Side-chain changes in a nanobody designed against a fungal TUDOR domain protein

The target, hypervirulence associated protein TUDOR domain-containing protein from Botryosphaeriaceae (possibly one domain of it): MANPGGDSAARLTRHSNPRLPAQEFAVGDRVQIKSEPQTQTYEITDAYINKGERVWMYSLKGEGEDEARLVEEGELKR

The starting binder, a 114-residue nanobody: DVQLQESGGGLVQAGGSLRLSCAASGSTSPIQLAGWWRQAPGKEREFVARIFSNGDAALADSVKGRFTISIDSAENTLALQMNRLKPEDTAVYYCFAYLRYEYWGQGTQVTVSS

Folding the sequences together gives this model.
């Protein structure tokens, strides 16, 4: 059941051309959450753009975690 | 524990409408992001729509102009209004929601007869 999609660039057309921020991380990237120990890493499984707040949100799945969680781009680092 | 309960599926003629609902229970956290995916027999799961708690919605190109997604953050419920339904909209529709974690419903069947 866990075949997530998200707001991939192919699905988010910019025909109205709102100036959305560039997506810093890609699906499949491994990242850390700034407020957590550097030994805890996550895989990005989906990305969503919140156009009203102009911020990317990412679904993260940690090692040994069954469920993804949603985290703002600004909370992440490589 | 958190459960998502879908309702509103069924059989409808092409050109008709249905309204799906999804209610989250068992959580004290509000929904951050929620939406629907669908899966037709023999096909991969397809994104339909998602909405953030602030009302920012996005829909797949195949349903834009026909479907509308809404959220009631106080009730932790979301709805998918499906208008001008086509046979290709036939699928099991799954709601998903991010509260603290991602949760999925068990699916509700939508069948659109030609």
């Amino acid at each position: 059941m866990a075949n997530p999609g998200g707001d991939s660039a192919a699905r988010l057309t910019r025909h109205s051309n709102p100036r959305l921020p560039a997506q810093e991380f890609a699906v499949g990237d491994r990242v850390q959450i700034k407020s957590e120990p550097q030994t805890q890493t996550y895989e990005i499984t989906d990305a969503y753009i919140n156009k009203g707040e102009r911020v990317w949100m990412y679904s993260l799945k940690g090692e040994g975690e069954d469920e993804a969680r949603l985290v703002e781009e600004g909370e992440l680092k490589r | 524990d958190v459960q998502l309960q879908e309702s509103g599926g069924g059989l409808v003629q092409a050109g008709g409408s249905l309204r799906l609902s999804c209610a989250a229970s068992g959580s004290t956290s509000p929904i951050q992001l929620a939406g629907w995916w669908r899966q037709a027999p023999g096909k991969e799961r397809e994104f339909v729509a998602r909405i953030f708690s602030n009302g920012d919605a996005a829909l797949a190109d195949s349903v834009k102009g026909r479907f509308t997604i809404s959220i009631d953050s106080a009730e932790n419920t979301l709805a998918l209004q499906m208008n001008r339904l086509k046979p290709e909209d036939t699928a099991v529709y799954y709601c998903f929601a991010y509260l603290r974690y991602e949760y999925w419903g068990q699916g509700t069947q939508v069948t659109v007869s030609s």

The site comprises the target's strand residues Asp46, Tyr48, Ile49, Asn50, Met57, Ser59, Arg69 and Leu70, and its loop residues Lys51 to Glu53, Glu67 and Ala68. Numbering is sequential along each chain, without an antibody scheme. All structures and binding outcomes here are computed, not measured. Each design modifies the best one so far, the incumbent, and is compared with it.

Design 1 is Arg50→Ile, in CDR2. The arginine forms a salt bridge with target Asp7, lies against Tyr48 and hydrogen-bonds to the Ile49 backbone. The design comes out behind in the prediction, with no reliable binding pose. A short, branched hydrocarbon can make neither polar contact and may fit poorly beside Tyr48.

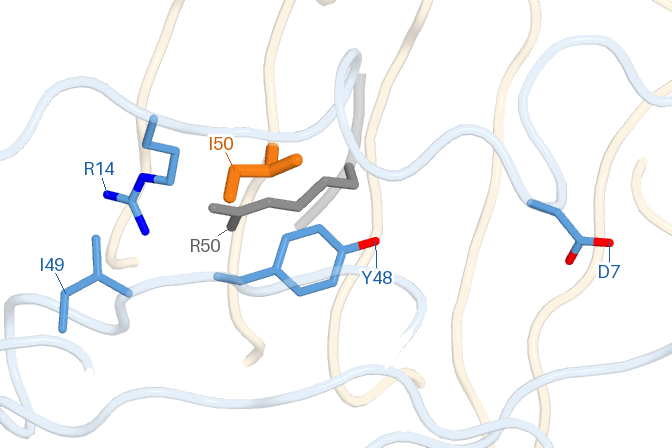
Arg50→Ile, with the old side chain gray, the new one orange, and target Asp7, Arg14, Tyr48 and Ile49 blue. Only one of the repeated predictions is pictured each time, with dashes for its possible hydrogen bonds; the text counts only contacts that most of the models share.

Design 2 is Ala58→Thr, at a CDR2 residue that grazes target Asp7. It outperforms the start in silico and becomes the incumbent. Thr58 brushes target Lys51, and binder Arg50 gains a hydrogen bond to the target's Gly5 backbone. The larger, polar side chain may help seat CDR2, though its own contact is too light to explain much.

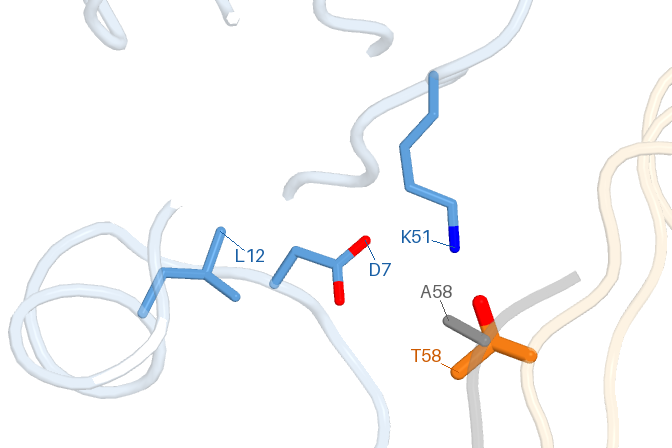
Ala58→Thr, with target Asp7, Leu12 and Lys51.

Design 3 is Gln32→Glu + Asn54→Asp + Thr58→Val. Gln32, in CDR1, lightly touches target Met57 and Leu70. In CDR2, Asn54 hydrogen-bonds to target Asn50, and Thr58 brushes Lys51. The prediction puts this design far behind, and no dependable pose emerges. The added negative charges or the lost threonine hydroxyl could be responsible, but their effects cannot be separated here.

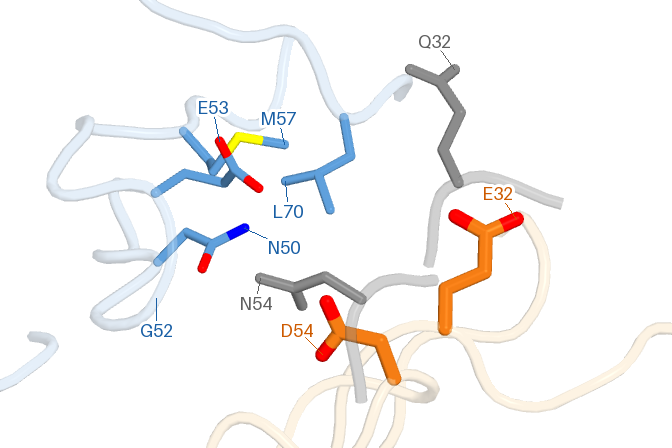
Asn54→Asp and Gln32→Glu, with target Asn50, Gly52, Glu53, Met57 and Leu70.

Design 4 is Pro30→Arg + Asn54→Asp + Glu102→Lys. Pro30, in CDR1, has no lasting target contact, and Asn54 bonds to target Asn50. Glu102, in CDR3, rests on target Ala68 and shares a backbone-to-backbone hydrogen bond with it. This design comes out far ahead in the prediction, and all three changes are carried forward.

Arg30 makes no lasting contact either, Asp54 keeps the Asn50 bond despite sitting near the like-charged target Glu53, and Lys102 keeps the backbone bond. Binder Asp56 now leans on target Asn50, Thr58 bonds to Lys51, and Tyr98 bonds to Tyr48 while leaving Ala68. Swapping an acid for a base near target Asp46 plausibly helps, but no single change can take the credit.

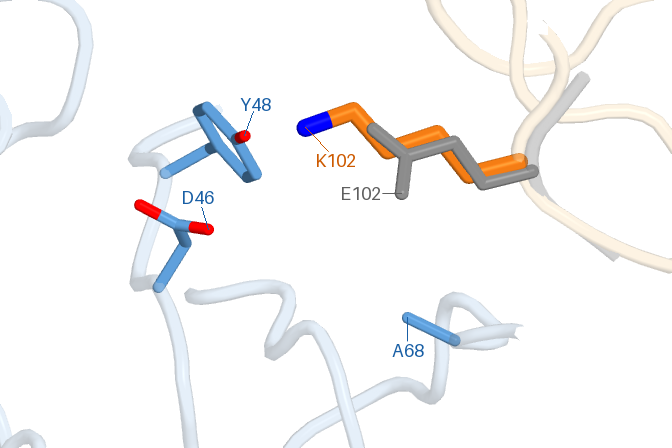
Glu102→Lys, with target Asp46, Tyr48 and Ala68.

Design 5 is Arg50→Asn. The arginine currently engages the target's Gly5 backbone, Asp7 and Tyr48. In silico the design is about level with the incumbent, which stays. The asparagine only grazes Tyr48, but binder Phe96 moves against that ring and Lys102 forms a salt bridge with target Asp46, while Tyr101 leaves target Arg69. The gains may offset the losses, and the Asp7 salt bridge appears dispensable in this background.

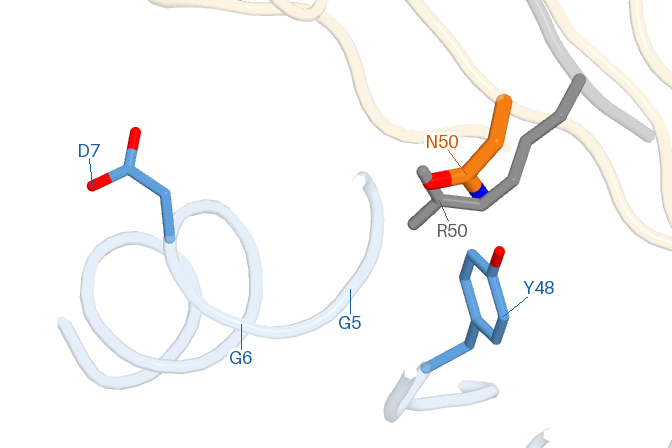
Arg50→Asn, with target Gly5, Gly6, Asp7 and Tyr48.

Design 6 is Arg50→Gln + Phe52→Met + Tyr98→Ile. Arg50 has the contacts just described, and Phe52, in CDR2, covers target Tyr48, Ile49, Asn50 and Met57. Tyr98, in CDR3, lies across target Tyr48, Ser59, Arg69 and Leu70, hydrogen-bonding to Tyr48 and Ser59. The design underperforms badly in silico and has no convincing pose. Removing both broadly packed rings is a likely cause, although none of the changes is isolated.

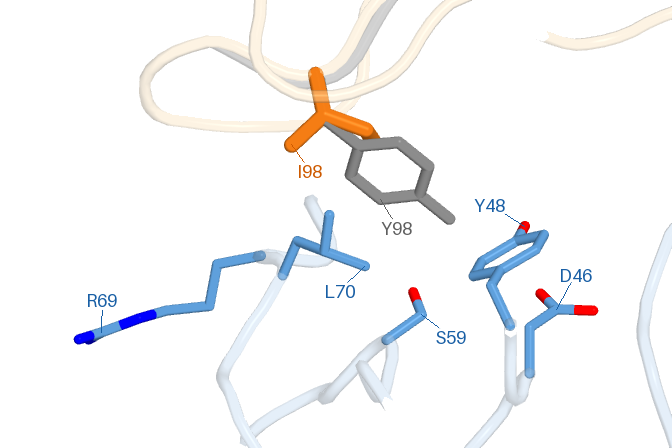
Tyr98→Ile, laid onto the earlier design's pose, with target Asp46, Tyr48, Ser59, Arg69 and Leu70.

Design 7 is Leu33→Trp, at a CDR1 residue nestled against target Tyr48 and Leu70. It falls far behind in the prediction, without a credible pose. Leucine seems to fit this hydrophobic spot closely, and the bulky indole probably cannot take its place.

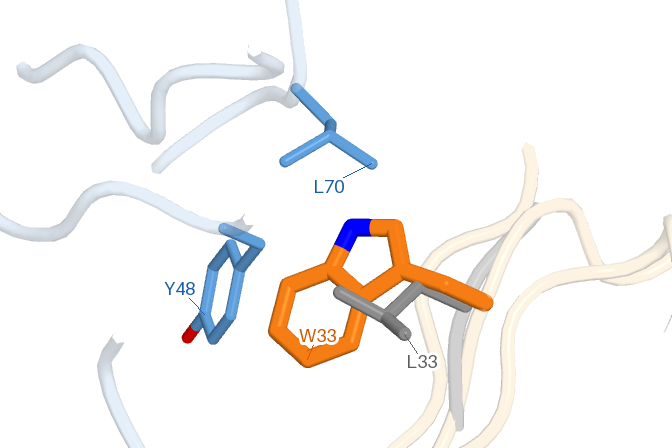
Leu33→Trp, laid onto the earlier design's pose, with target Tyr48 and Leu70.

Design 8 is Arg100→Asp, reversing a CDR3 charge that sits near the target's likewise positive Arg69. The prediction is essentially unchanged, so the incumbent stays. Asp100 just reaches Arg69 and forms no salt bridge. These charges may be too exposed to solvent for their sign to matter much.

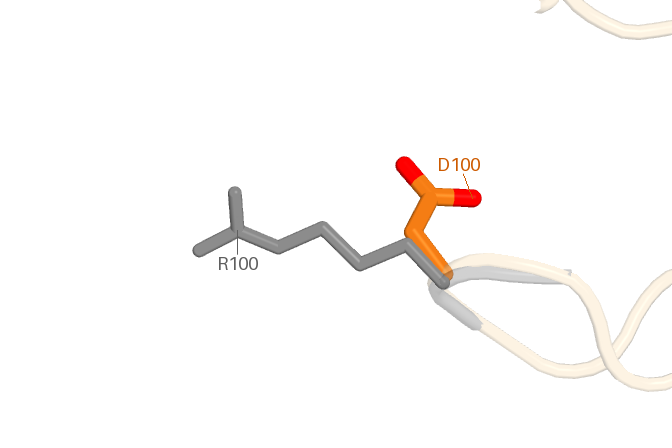
Arg100→Asp, with no target residue close enough to be drawn.

Design 9 is Arg50→Tyr, again replacing the side chain that touches target Gly5, Asp7 and Tyr48. It comes out ahead in the prediction and takes over as incumbent. The pose shifts, with Tyr50 lying against target Tyr48 and hydrogen-bonding to the Ile49 backbone. Binder Phe96 also meets Tyr48, Lys102 pairs with target Asp46, and Arg100 is no longer close to Arg69. Asparagine produced the same Phe96 and Lys102 contacts without a gain, so the advantage probably lies in tyrosine's own packing and hydrogen bond, a pairing that isoleucine cannot offer either.

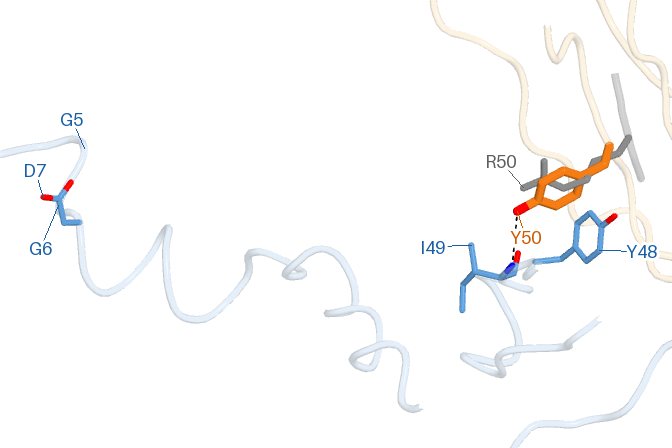
Arg50→Tyr, with target Gly5, Gly6, Asp7, Tyr48 and Ile49.

Design 10 is Gln32→Glu, where the glutamine skims target Leu70. It roughly ties in silico and is not kept. Glu32 sits more fully against Leu70, but that hydrocarbon offers its charge no partner. With this change tolerated and Asp54 already in the incumbent, suspicion for design 3 turns toward Thr58→Val or the combination, though the backgrounds differ.

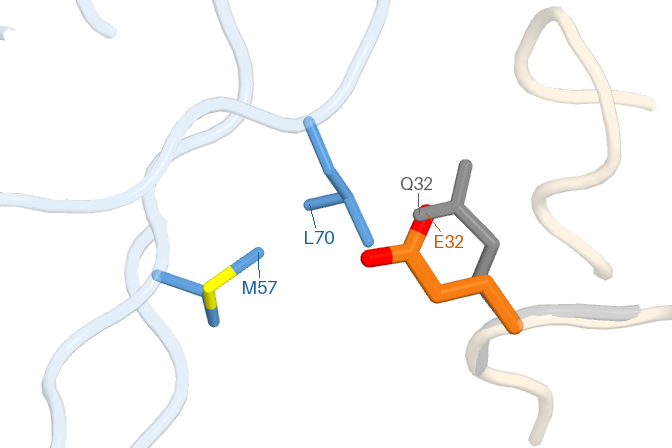
Gln32→Glu, with the old binder laid onto the new pose, and target Met57 and Leu70.

Design 11 is Tyr101→Arg, at a CDR3 residue resting on target Glu67. The prediction shows no real difference, and the tyrosine stays. Arg101 keeps that packing, bonds to the Glu67 backbone and forms a salt bridge with target Glu65, but it also approaches target Arg69. Repulsion there may cancel the new attractions.

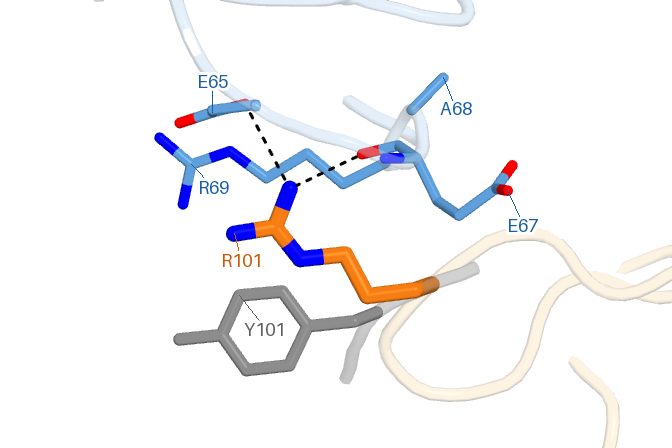
Tyr101→Arg, with target Glu65, Glu67, Ala68 and Arg69.

Design 12 is Tyr50→Arg + Tyr98→Phe + Tyr101→Arg. Tyr50 contacts target Tyr48 and the Ile49 backbone, Tyr98 spans Tyr48, Ser59, Arg69 and Leu70, and Tyr101 rests on Glu67. In silico, the design underperforms by a wide margin.

In a shifted pose, Arg50 touches Tyr48 without the backbone bond, Phe98 packs broadly but loses the hydroxyl's bonds, and Arg101 forms a salt bridge with Glu67. The contacts of binder Phe96 with Tyr48 and of Lys102 with Asp46 disappear. Undoing design 9 probably contributes, but the other changes may add to the loss.

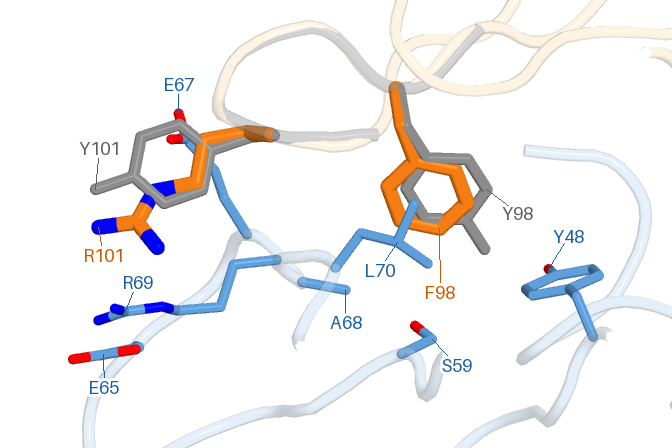
Tyr98→Phe and Tyr101→Arg, with the old binder laid onto the new pose, and target Tyr48, Ser59, Glu65, Glu67, Ala68, Arg69 and Leu70.

Design 13 is Ser29→Tyr, at a CDR1 position with no persistent target contact. It is about even with the incumbent in the prediction and is set aside. The pose moves, but the tyrosine finds no stable partner either, so its ring presumably adds nothing to the interface.

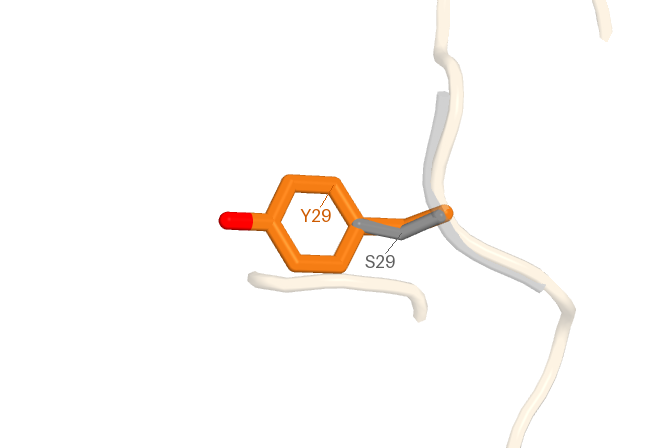
Ser29→Tyr, with the old binder laid onto the new pose and no target residue close enough to be drawn.

Design 14 is Tyr98→Phe alone, removing the hydroxyl that bonds to target Tyr48 and Ser59. The two versions perform about equally in silico, and Tyr98 is retained. In a shifted pose, Phe98 keeps the ring's packing and adds target Ala68, while binder Lys102 loses its salt bridge to Asp46. The ring appears to matter more than the hydroxyl. Design 12's large drop therefore probably reflects the return to Arg50, alone or together with the other changes.

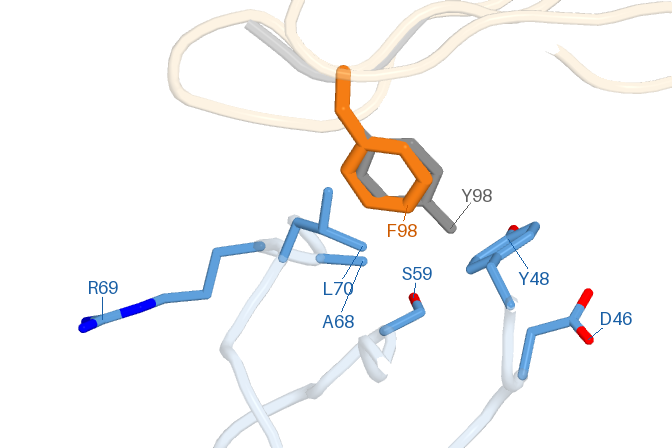
Tyr98→Phe, with target Asp46, Tyr48, Ser59, Ala68, Arg69 and Leu70.

Design 15 is Tyr103→His, at a CDR3 residue that has no regular contact with the target. The prediction hardly moves, and the incumbent stands. His103 makes no regular contact either, which suggests that this position lies outside the working interface.

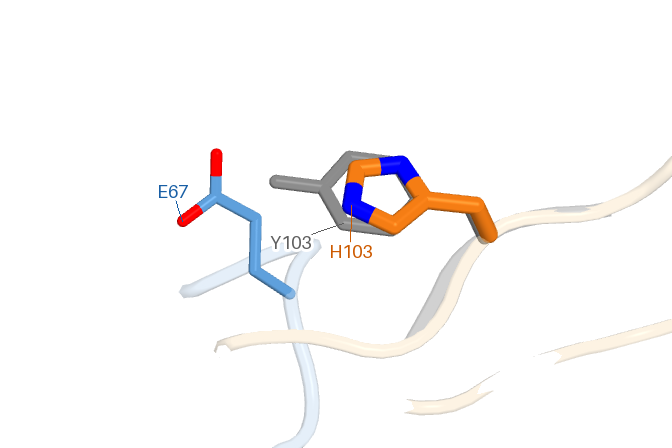
Tyr103→His, with target Glu67.

Design 16 is Lys102→Pro. The lysine forms a salt bridge with target Asp46, rests on Ala68 and hydrogen-bonds to it backbone to backbone. This design comes out far behind in the prediction. The pose shifts, Pro102 only brushes Ala68, and binder Tyr98 loses touch with target Arg69. Since design 14 gave up the salt bridge at no clear cost, the backbone is the likelier explanation: proline has no amide hydrogen to donate and constrains the loop's shape.

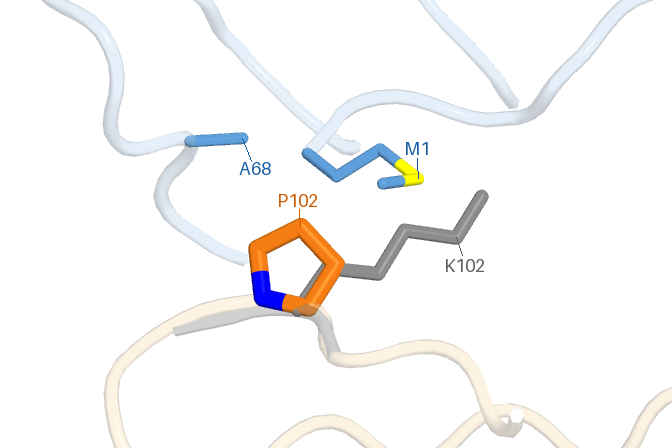
Lys102→Pro, with the old binder laid onto the new pose, and target Met1 and Ala68.

Design 17 is Asp54→Glu, lengthening the acid that bonds to target Asn50 near Glu53. It neither outperforms nor underperforms appreciably in silico, so Asp54 stays. Glu54 keeps both the bond and the like-charged neighbor, while the pose shifts and binder Thr58 loses its bond to target Lys51. Either length of side chain apparently serves.

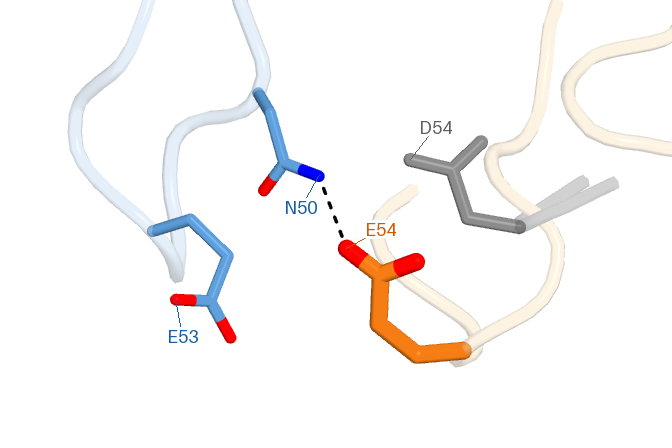
Asp54→Glu, with target Asn50 and Glu53.

Design 18 is Asp56→Ser, in CDR2. The aspartate lies against target Asn50 and Lys51, bonds to the backbone of Lys51 and Gly52, and forms a salt bridge with Lys51. The prediction is close to a draw, leaving the incumbent in place. In a shifted pose, Ser56 keeps the Gly52 bond and adds one to Asn50. Binder Ala57 and Thr58 lose their hydrogen bonds to Lys51, though Thr58 now packs against it. This target loop seems to accept more than one polar arrangement.

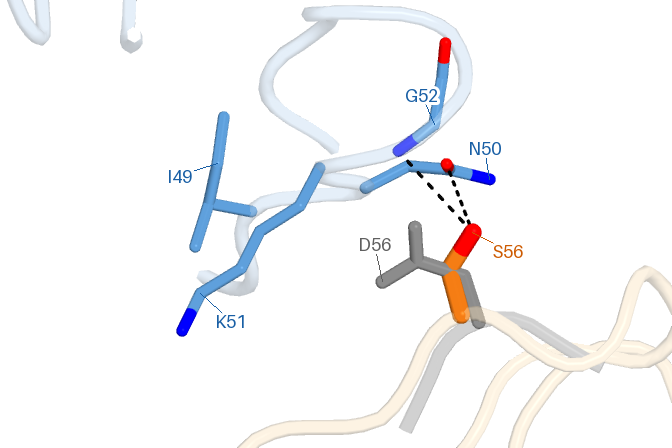
Asp56→Ser, with target Ile49, Asn50, Lys51 and Gly52.

Design 19 is Leu33→Pro, replacing a leucine that now rests on target Tyr48. It underperforms heavily in silico, and no trustworthy pose is found. Proline reaches less far and may distort the binder's backbone. Together with the tryptophan result, this suggests that the position is sensitive to shape, and that being hydrophobic is not enough.

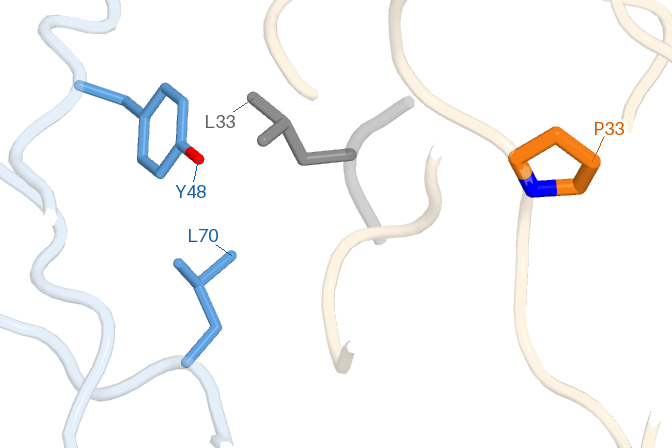
Leu33→Pro, laid onto the earlier design's pose, with target Tyr48 and Leu70.

The best overall is design 9, which carries Pro30→Arg + Arg50→Tyr + Asn54→Asp + Ala58→Thr + Glu102→Lys. It comes out far ahead of the start in the prediction, with a confidently modelled interface.

Its sequence: DVQLQESGGGLVQAGGSLRLSCAASGSTSRIQLAGWWRQAPGKEREFVAYIFSDGDATLADSVKGRFTISIDSAENTLALQMNRLKPEDTAVYYCFAYLRYKYWGQGTQVTVSS

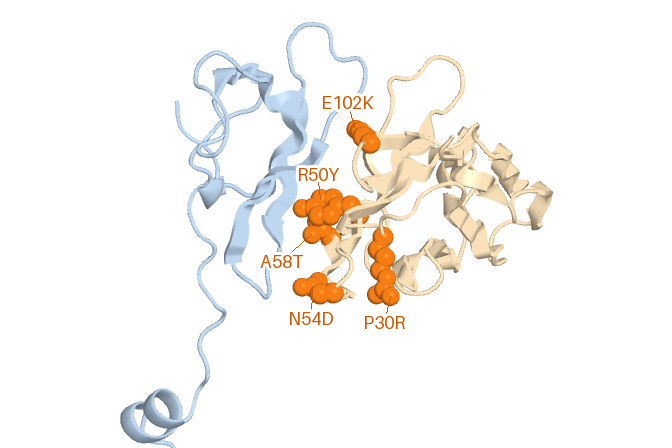
The whole final complex, with the target pale blue, the binder pale orange and the side chains that differ from the start as orange spheres.

For this target, the predictions favor surrounding its Tyr48 with well-fitted hydrophobic and aromatic side chains, here binder Leu33, Tyr50, Phe52, Phe96 and Tyr98. Position 33 does best with leucine among the residues tried, and position 50 with a tyrosine that also reaches the target's Ile49 backbone. Position 98 accepts tyrosine or phenylalanine. The ring at 52 looks worth keeping, though it was never changed alone.

Along the target's Asn50 to Gly52, the predictions favor polar binder residues: aspartate or glutamate at 54, aspartate or serine at 56, and threonine at 58. Binder position 102 should preserve the backbone bond to target Ala68, and lysine does so while also reaching Asp46. The changes tried singly at binder positions 29, 32, 100, 101 and 103 make little predicted difference, even when they add a salt bridge. The predictions disfavor tryptophan or proline at 33, isoleucine at 50, proline at 102, and combinations that strip several aromatic side chains from the interface.